# Tuning a nanobody against a clostridial DUF4351 protein

The starting design was a 119-residue nanobody (VHH), and the predictions could not settle on how it sat against its target, a DUF4351 domain-containing protein from Clostridia. All structures and outcomes described here were computed, with each design judged at its modelled interface, and none was measured.

Target sequence, possibly one domain of the protein: MVEYDGDKRYEAIKYKIENDIPLDNKDIMDLIFLPLMKNKWGEDEAARKVLELAEEIKDEEMQSIVIASVLGLADKYVRKEYIDRLKEVVRMTRIGAALIEEGRIEGRIEGRIRKAQESILDAIKAKFETIPDDLKDKIASINDEKKLDSLLVAVIKSDSLDEVYKKI

Starting binder: QVQLQESGGGLVQAGGSLRLSCAASGSSISRYIMGWYRQAPGKLRELVAAIGRGGSTNYADSVKGRFTISRDNAKNTVYLQMNSLKAEDTAVYYCNALRLVALDFESYWGQGTQVTVSS

Residues are numbered sequentially along each chain, without an antibody numbering scheme. Each step mutated the incumbent, the best design up to that point, and was compared with it.

## Step 1: S107N

Binder S107 lay in CDR3 and, without a reliable pose, had no assignable contacts. With S107N, the binder was predicted to hold the target more firmly, and it became the incumbent.

N107 hydrogen-bonded to target D75 and the backbone of target G72. An asparagine amide reaches farther than a serine hydroxyl, which may have helped anchor the loop.

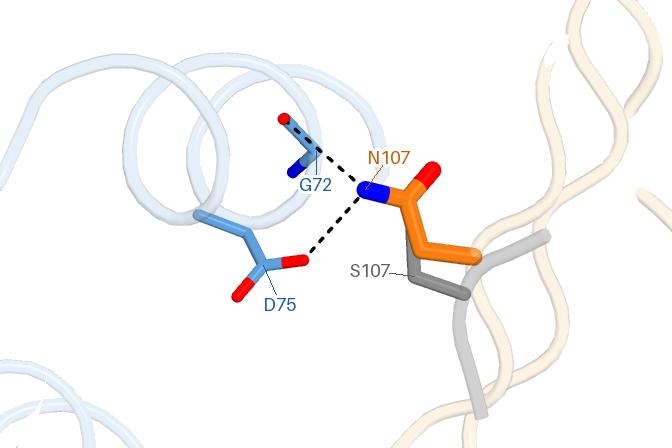
S107N near target G72 and D75, with the old side chain in gray, the new one in orange and target residues in blue. Each close-up shows one of several predicted models, with close polar atoms joined by dashes; the discussion ignores those that don't recur across predictions.

## Step 2: G52T

Binder G52, in CDR2, only grazed target E61 and I65. With G52T, the binder ranked below the incumbent in predicted binding, and glycine stayed.

The variant could not be placed reliably. Threonine branches right beside the backbone and may have fitted poorly where there had been no side chain.

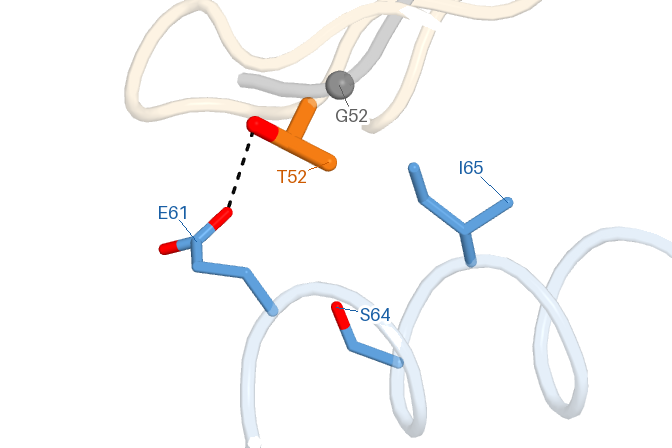
G52T with target E61, S64 and I65.

## Step 3: R53K

Binder R53, in CDR2, formed a salt bridge with target E102 and a backbone hydrogen bond to target E61. For the R53K variant, predicted affinity stayed about level, so arginine remained.

Lysine preserved both interactions, suggesting that either long, positive side chain could serve.

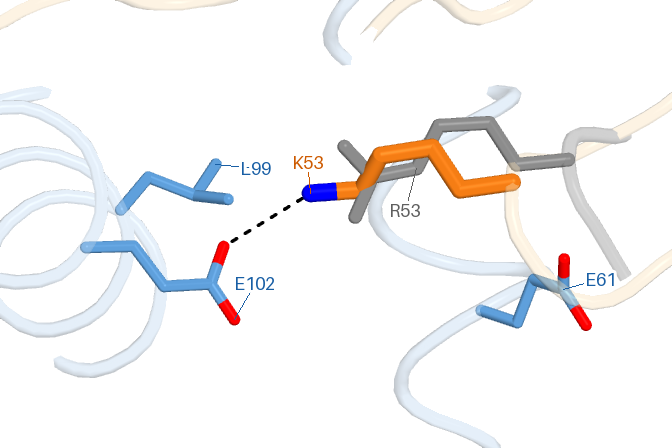
R53K with target E61, L99 and E102.

## Step 4: G54S/L103D

Binder G54 in CDR2 and L103 in CDR3 made backbone hydrogen bonds to target E61 and R91, respectively. The G54S/L103D variant was predicted to bind about as tightly as the incumbent and was not kept.

S54 retained its backbone bond and added a hydrogen bond to E61. D103 lost its bond and only brushed target K87 and R91, forming no salt bridge despite their opposite charge. Binder L100 gained contact with target A68, and binder A102 with target I100. Gains and losses may have cancelled.

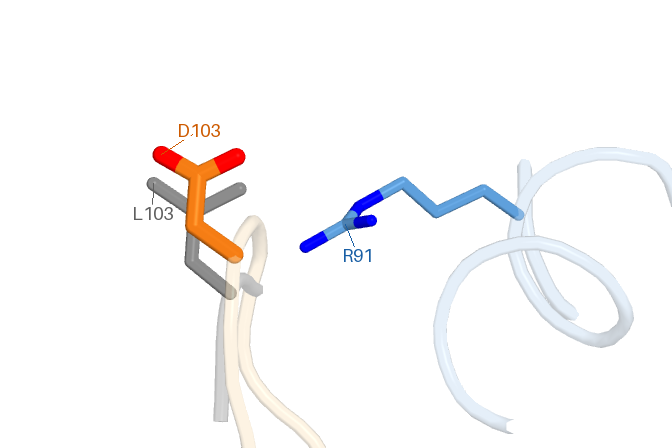
L103D with target R91.

## Step 5: S56A

Binder S56, in CDR2, rested against target E61 and hydrogen-bonded to it through both backbone and side chain. The predicted result of S56A was enhanced binding, making this the new incumbent.

Alanine kept the backbone bond and the packing, while binder K64 gained contact with target N25. The hydroxyl appeared dispensable, though the contacts did not clearly explain why removing it helped.

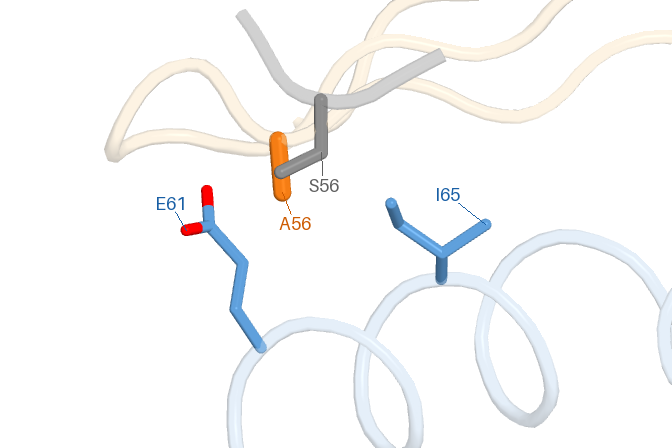
S56A with target E61 and I65.

## Step 6: V101S

Binder V101, in CDR3, lay against target G103. With V101S, the modelled binder held the target less firmly, and valine was retained.

Serine found no consistent partner, and binder F105 lost contact with target D75 and I83. Valine may have both covered the surface left open by the target's glycine and steadied the rest of CDR3.

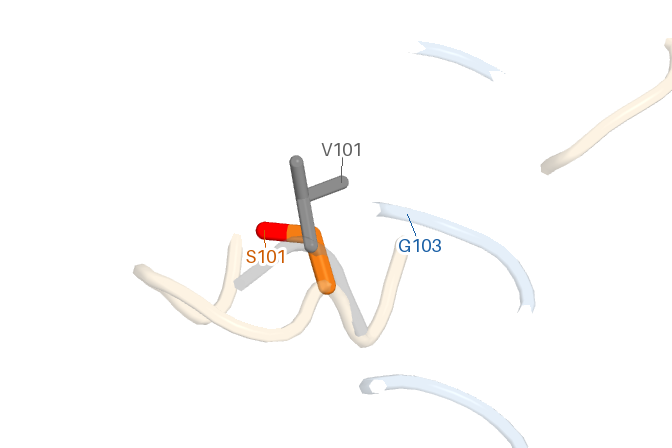
V101S with target G103.

## Step 7: N58L/L100I

Binder N58, in CDR2, hydrogen-bonded to target N25 and touched target I28, M29 and M62. Binder L100, in CDR3, met target L99 and I100. With N58L/L100I, the binder ranked far above the incumbent in predicted binding and replaced it.

L58 gave up the hydrogen bond but kept the nonpolar neighbours and added target I65. Binder I100 kept leucine's partners and also reached target L71 and V90, while binder W109 gained contact with target G72. Both new side chains probably filled hydrophobic patches better, but neither mutation was tested alone, so the credit belonged to the pair.

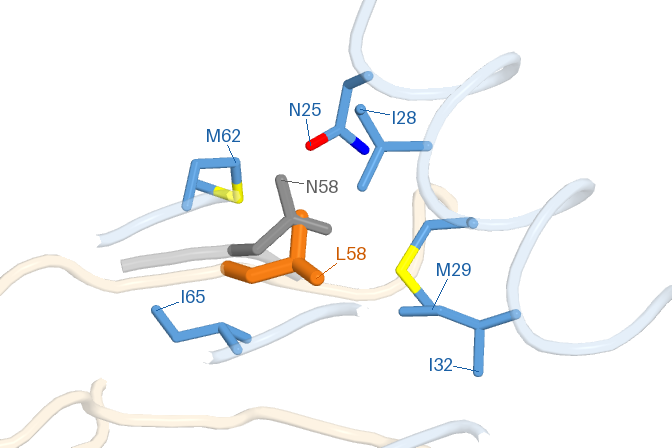
N58L with target N25, I28, M29, I32, M62 and I65.

## Step 8: Y59F

Binder Y59, in CDR2, hydrogen-bonded to target N25 through its backbone. For Y59F, computed affinity was essentially level, and tyrosine stayed.

Phenylalanine made the same bond, which did not require the ring's hydroxyl.

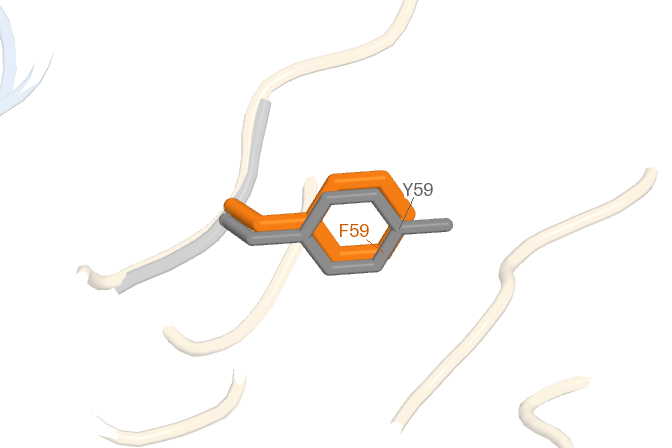
Y59F, with no target residue close enough to be drawn.

## Step 9: G52N

Binder G52 was still only in glancing contact with target E61 and I65. The G52N variant was expected to bind about as tightly as the incumbent and was set aside.

N52 hydrogen-bonded to target E61 and S64 and leaned on I65. Binder R99 gained a salt bridge with target E106, and binder W109 touched target K76. However, binder G54 and G55 lost their backbone bonds to E61, and binder I33 lost I65. Asparagine apparently fitted by displacing existing interactions.

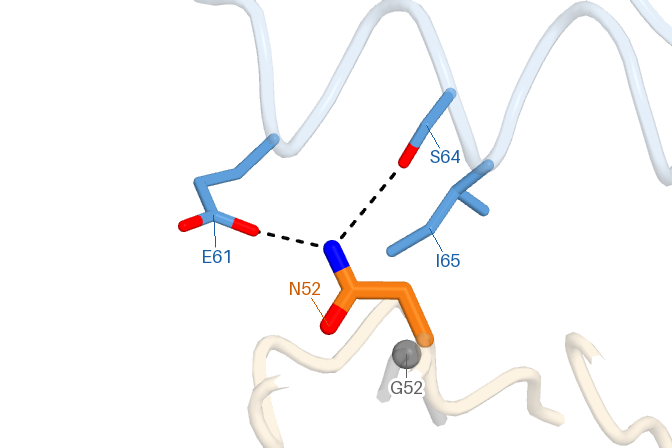
G52N with target E61, S64 and I65.

## Step 10: I33D

Binder I33, in CDR1, nestled against target S64, I65 and A68. I33D had no clear net effect on predicted binding, so isoleucine remained.

Aspartate kept A68 and hydrogen-bonded to S64, perhaps offsetting the loss of I65. Elsewhere, binder W109 took over contact with target K76 from binder R45, and binder F105 lost target D75.

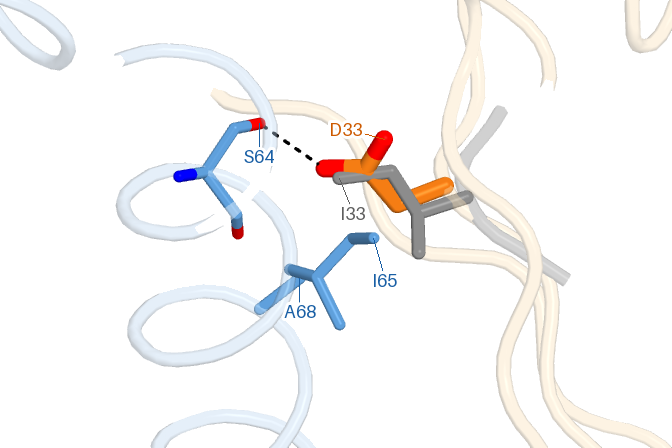
I33D with target S64, I65 and A68.

## Step 11: G52Y/A56Y

In CDR2, binder G52 skimmed target E61 and I65, while binder A56 lay against E61 and bonded to it through the backbone. With G52Y/A56Y, the binder was predicted to hold the target far less firmly, and the pair was discarded.

No dependable pose emerged. The aromatic rings probably crowded a loop lying close to the target helix, although the responsibility could not be divided between them.

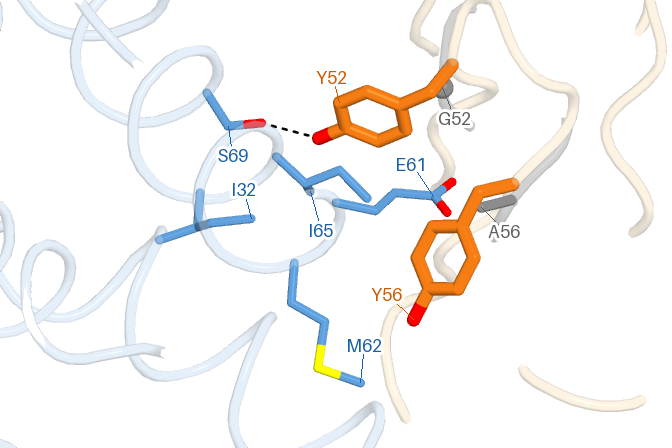
G52Y/A56Y with target I32, E61, M62, I65 and S69.

## Step 12: I100T

Binder I100 filled a patch formed by target L71, V90, L99 and I100. With I100T, the binder fell below the incumbent in predicted binding, and isoleucine stayed.

Threonine lost L71 and V90, and a new salt bridge between binder R99 and target E106 did not compensate. Threonine branches like isoleucine but is smaller and polar, so it probably filled this oily patch less well.

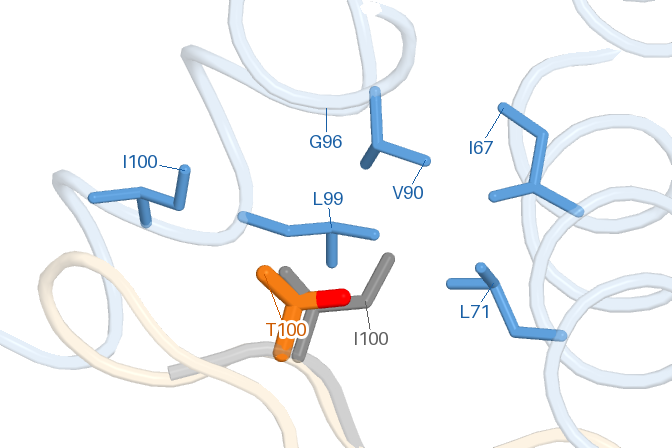
I100T with target I67, L71, V90, G96, L99 and I100.

## Step 13: L58V/F105L

Binder L58 touched target I28, M29, M62 and I65, while binder F105, in CDR3, spanned target L71, D75, I83 and K87. For L58V/F105L, predicted affinity fell, and neither mutation was kept.

V58 no longer reached I65, and L105 lost I83 and K87. Binder I33 also lost target A68, binder I100 lost target V90, and binder L98 shifted from target L71 to G72, although binder W109 gained target K76. The smaller side chains likely loosened the packing, but their separate effects were unknown.

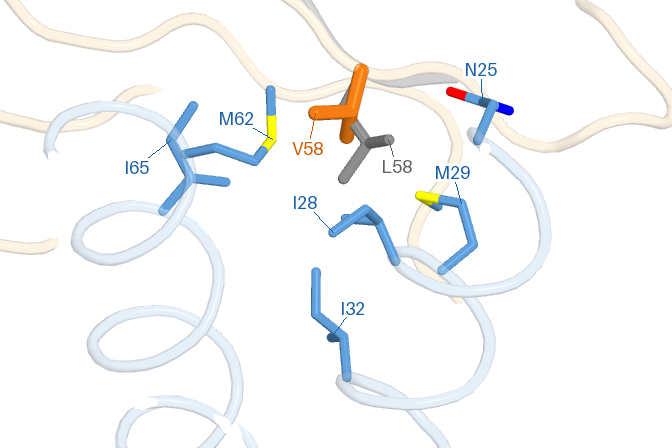
L58V with target N25, I28, M29, I32, M62 and I65.

## Step 14: I33N/A56S

Binder I33 contacted target S64, I65 and A68, and binder A56 had its packing and backbone bond with target E61. The I33N/A56S variant bound about as tightly in the predictions, leaving the incumbent in place.

Like aspartate, N33 kept A68, lost I65 and hydrogen-bonded to S64. S56 restored the side-chain bond to E61. Binder W109 gained target K76, while binder R45 lost target Y77. Serine's return brought no evident penalty, so alanine's earlier advantage may have depended on the surrounding sequence.

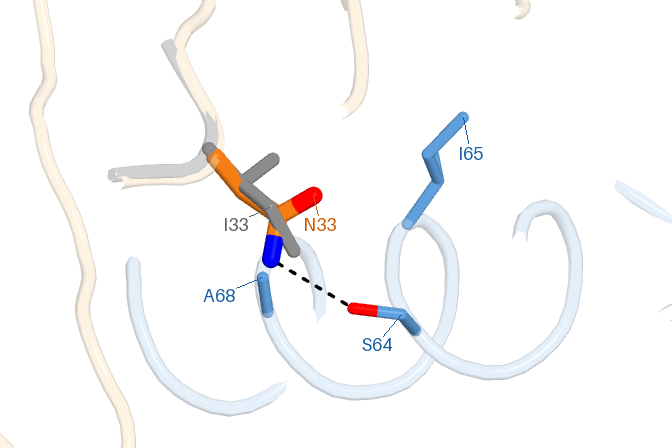
I33N with target S64, I65 and A68.

## Step 15: L103Q

Binder L103 held target R91 by a backbone hydrogen bond. L103Q produced no appreciable change in predicted binding, and leucine stayed.

Like aspartate before it, glutamine lost the bond and made only faint contact with target K87 and R91. Binder R45 also lost its packing against target K76. The bond to R91 therefore seemed to contribute little.

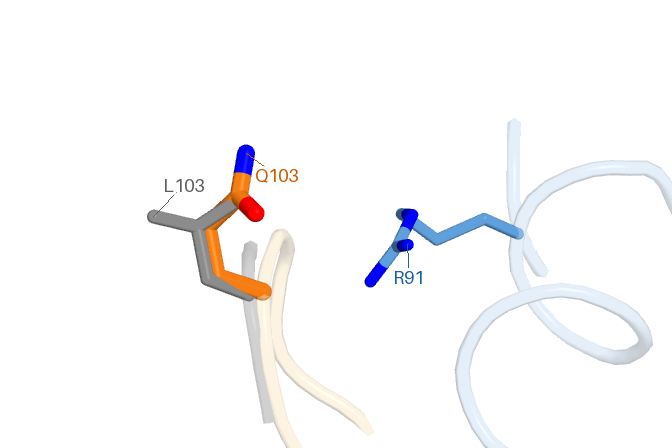
L103Q with target R91.

## Step 16: G52R

Binder G52 lay just within reach of target E61 and I65. With G52R, the binder was predicted to hold the target far less firmly, and the incumbent stood.

The variant had no trustworthy pose, even though arginine could in principle pair with E61. Space probably mattered more than charge: the compact asparagine had been accommodated here, whereas the branched threonine and the tyrosine-containing pair had not.

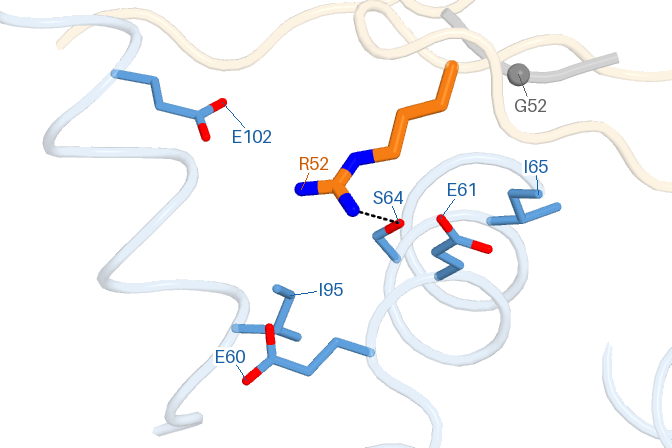
G52R with target E60, E61, S64, I65, I95 and E102.

## Step 17: G54H

Binder G54 made a backbone hydrogen bond to target E61. With G54H, the binder ranked alongside the incumbent in predicted binding, so glycine remained.

Histidine kept the bond and also rested against E61, while binder W109 lost target G72. Together with the earlier serine variant, this suggested that position 54 had room for a side chain but gained little from one.

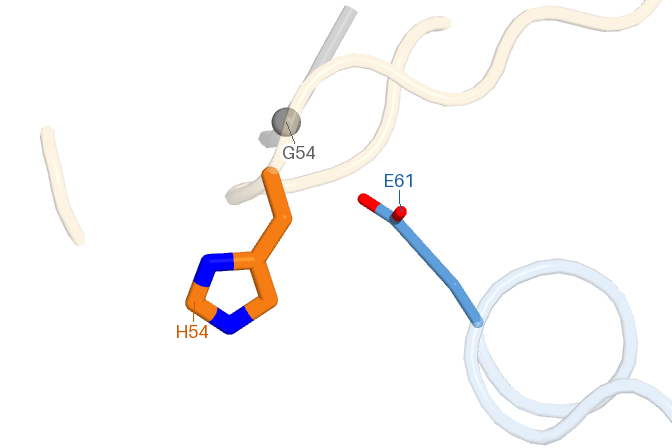
G54H with target E61.

## The final design

The best design carried S56A, N58L, L100I and S107N. It ranked far above the start in predicted binding, and its interface was modelled with confidence.

Final binder: QVQLQESGGGLVQAGGSLRLSCAASGSSISRYIMGWYRQAPGKLRELVAAIGRGGATLYADSVKGRFTISRDNAKNTVYLQMNSLKAEDTAVYYCNALRIVALDFENYWGQGTQVTVSS

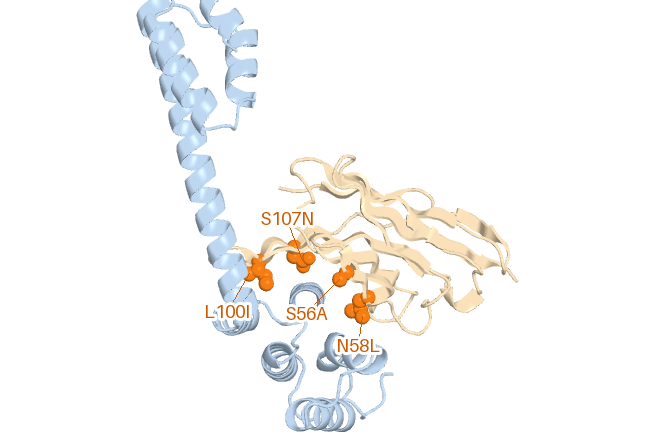
The final complex, with the target in pale blue, the binder in pale orange and the side chains that differ from the start as orange spheres.

## What this target wants from a binder

The predictions favored well-fitted hydrophobic side chains against the target's helices. Binder L58 covered target I28, M29, M62 and I65, while binder I100 met target L71, V90, L99 and I100. Alongside it, binder L98 lay against target A68 and L71, and binder F105 extended the contact to I83 and K87. Binder framework residues, never varied, also took part: Y37 met target L73, L44 met F33, L36 and Y77, and L47 met M29 and I32.

Among polar contacts, the predictions favored asparagine at binder 107, facing target G72 and D75, and accepted arginine or lysine at binder 53, facing target E102. The final model also paired binder R31 with target E106 and binder D104 with target K87. The backbone of binder 54 to 56 bonded to target E61, with glycine at 52 and a small residue at 56 suiting that close approach. Binder positions 33, 54, 59 and 103 tolerated the substitutions tried without predicted gain.

The predictions argued against bulky side chains or threonine at binder 52, small polar ones at 100 or 101, and shrinking 58 and 105 together. Extra hydrogen bonds often left predicted binding unchanged, while the largest gain came with fuller nonpolar packing.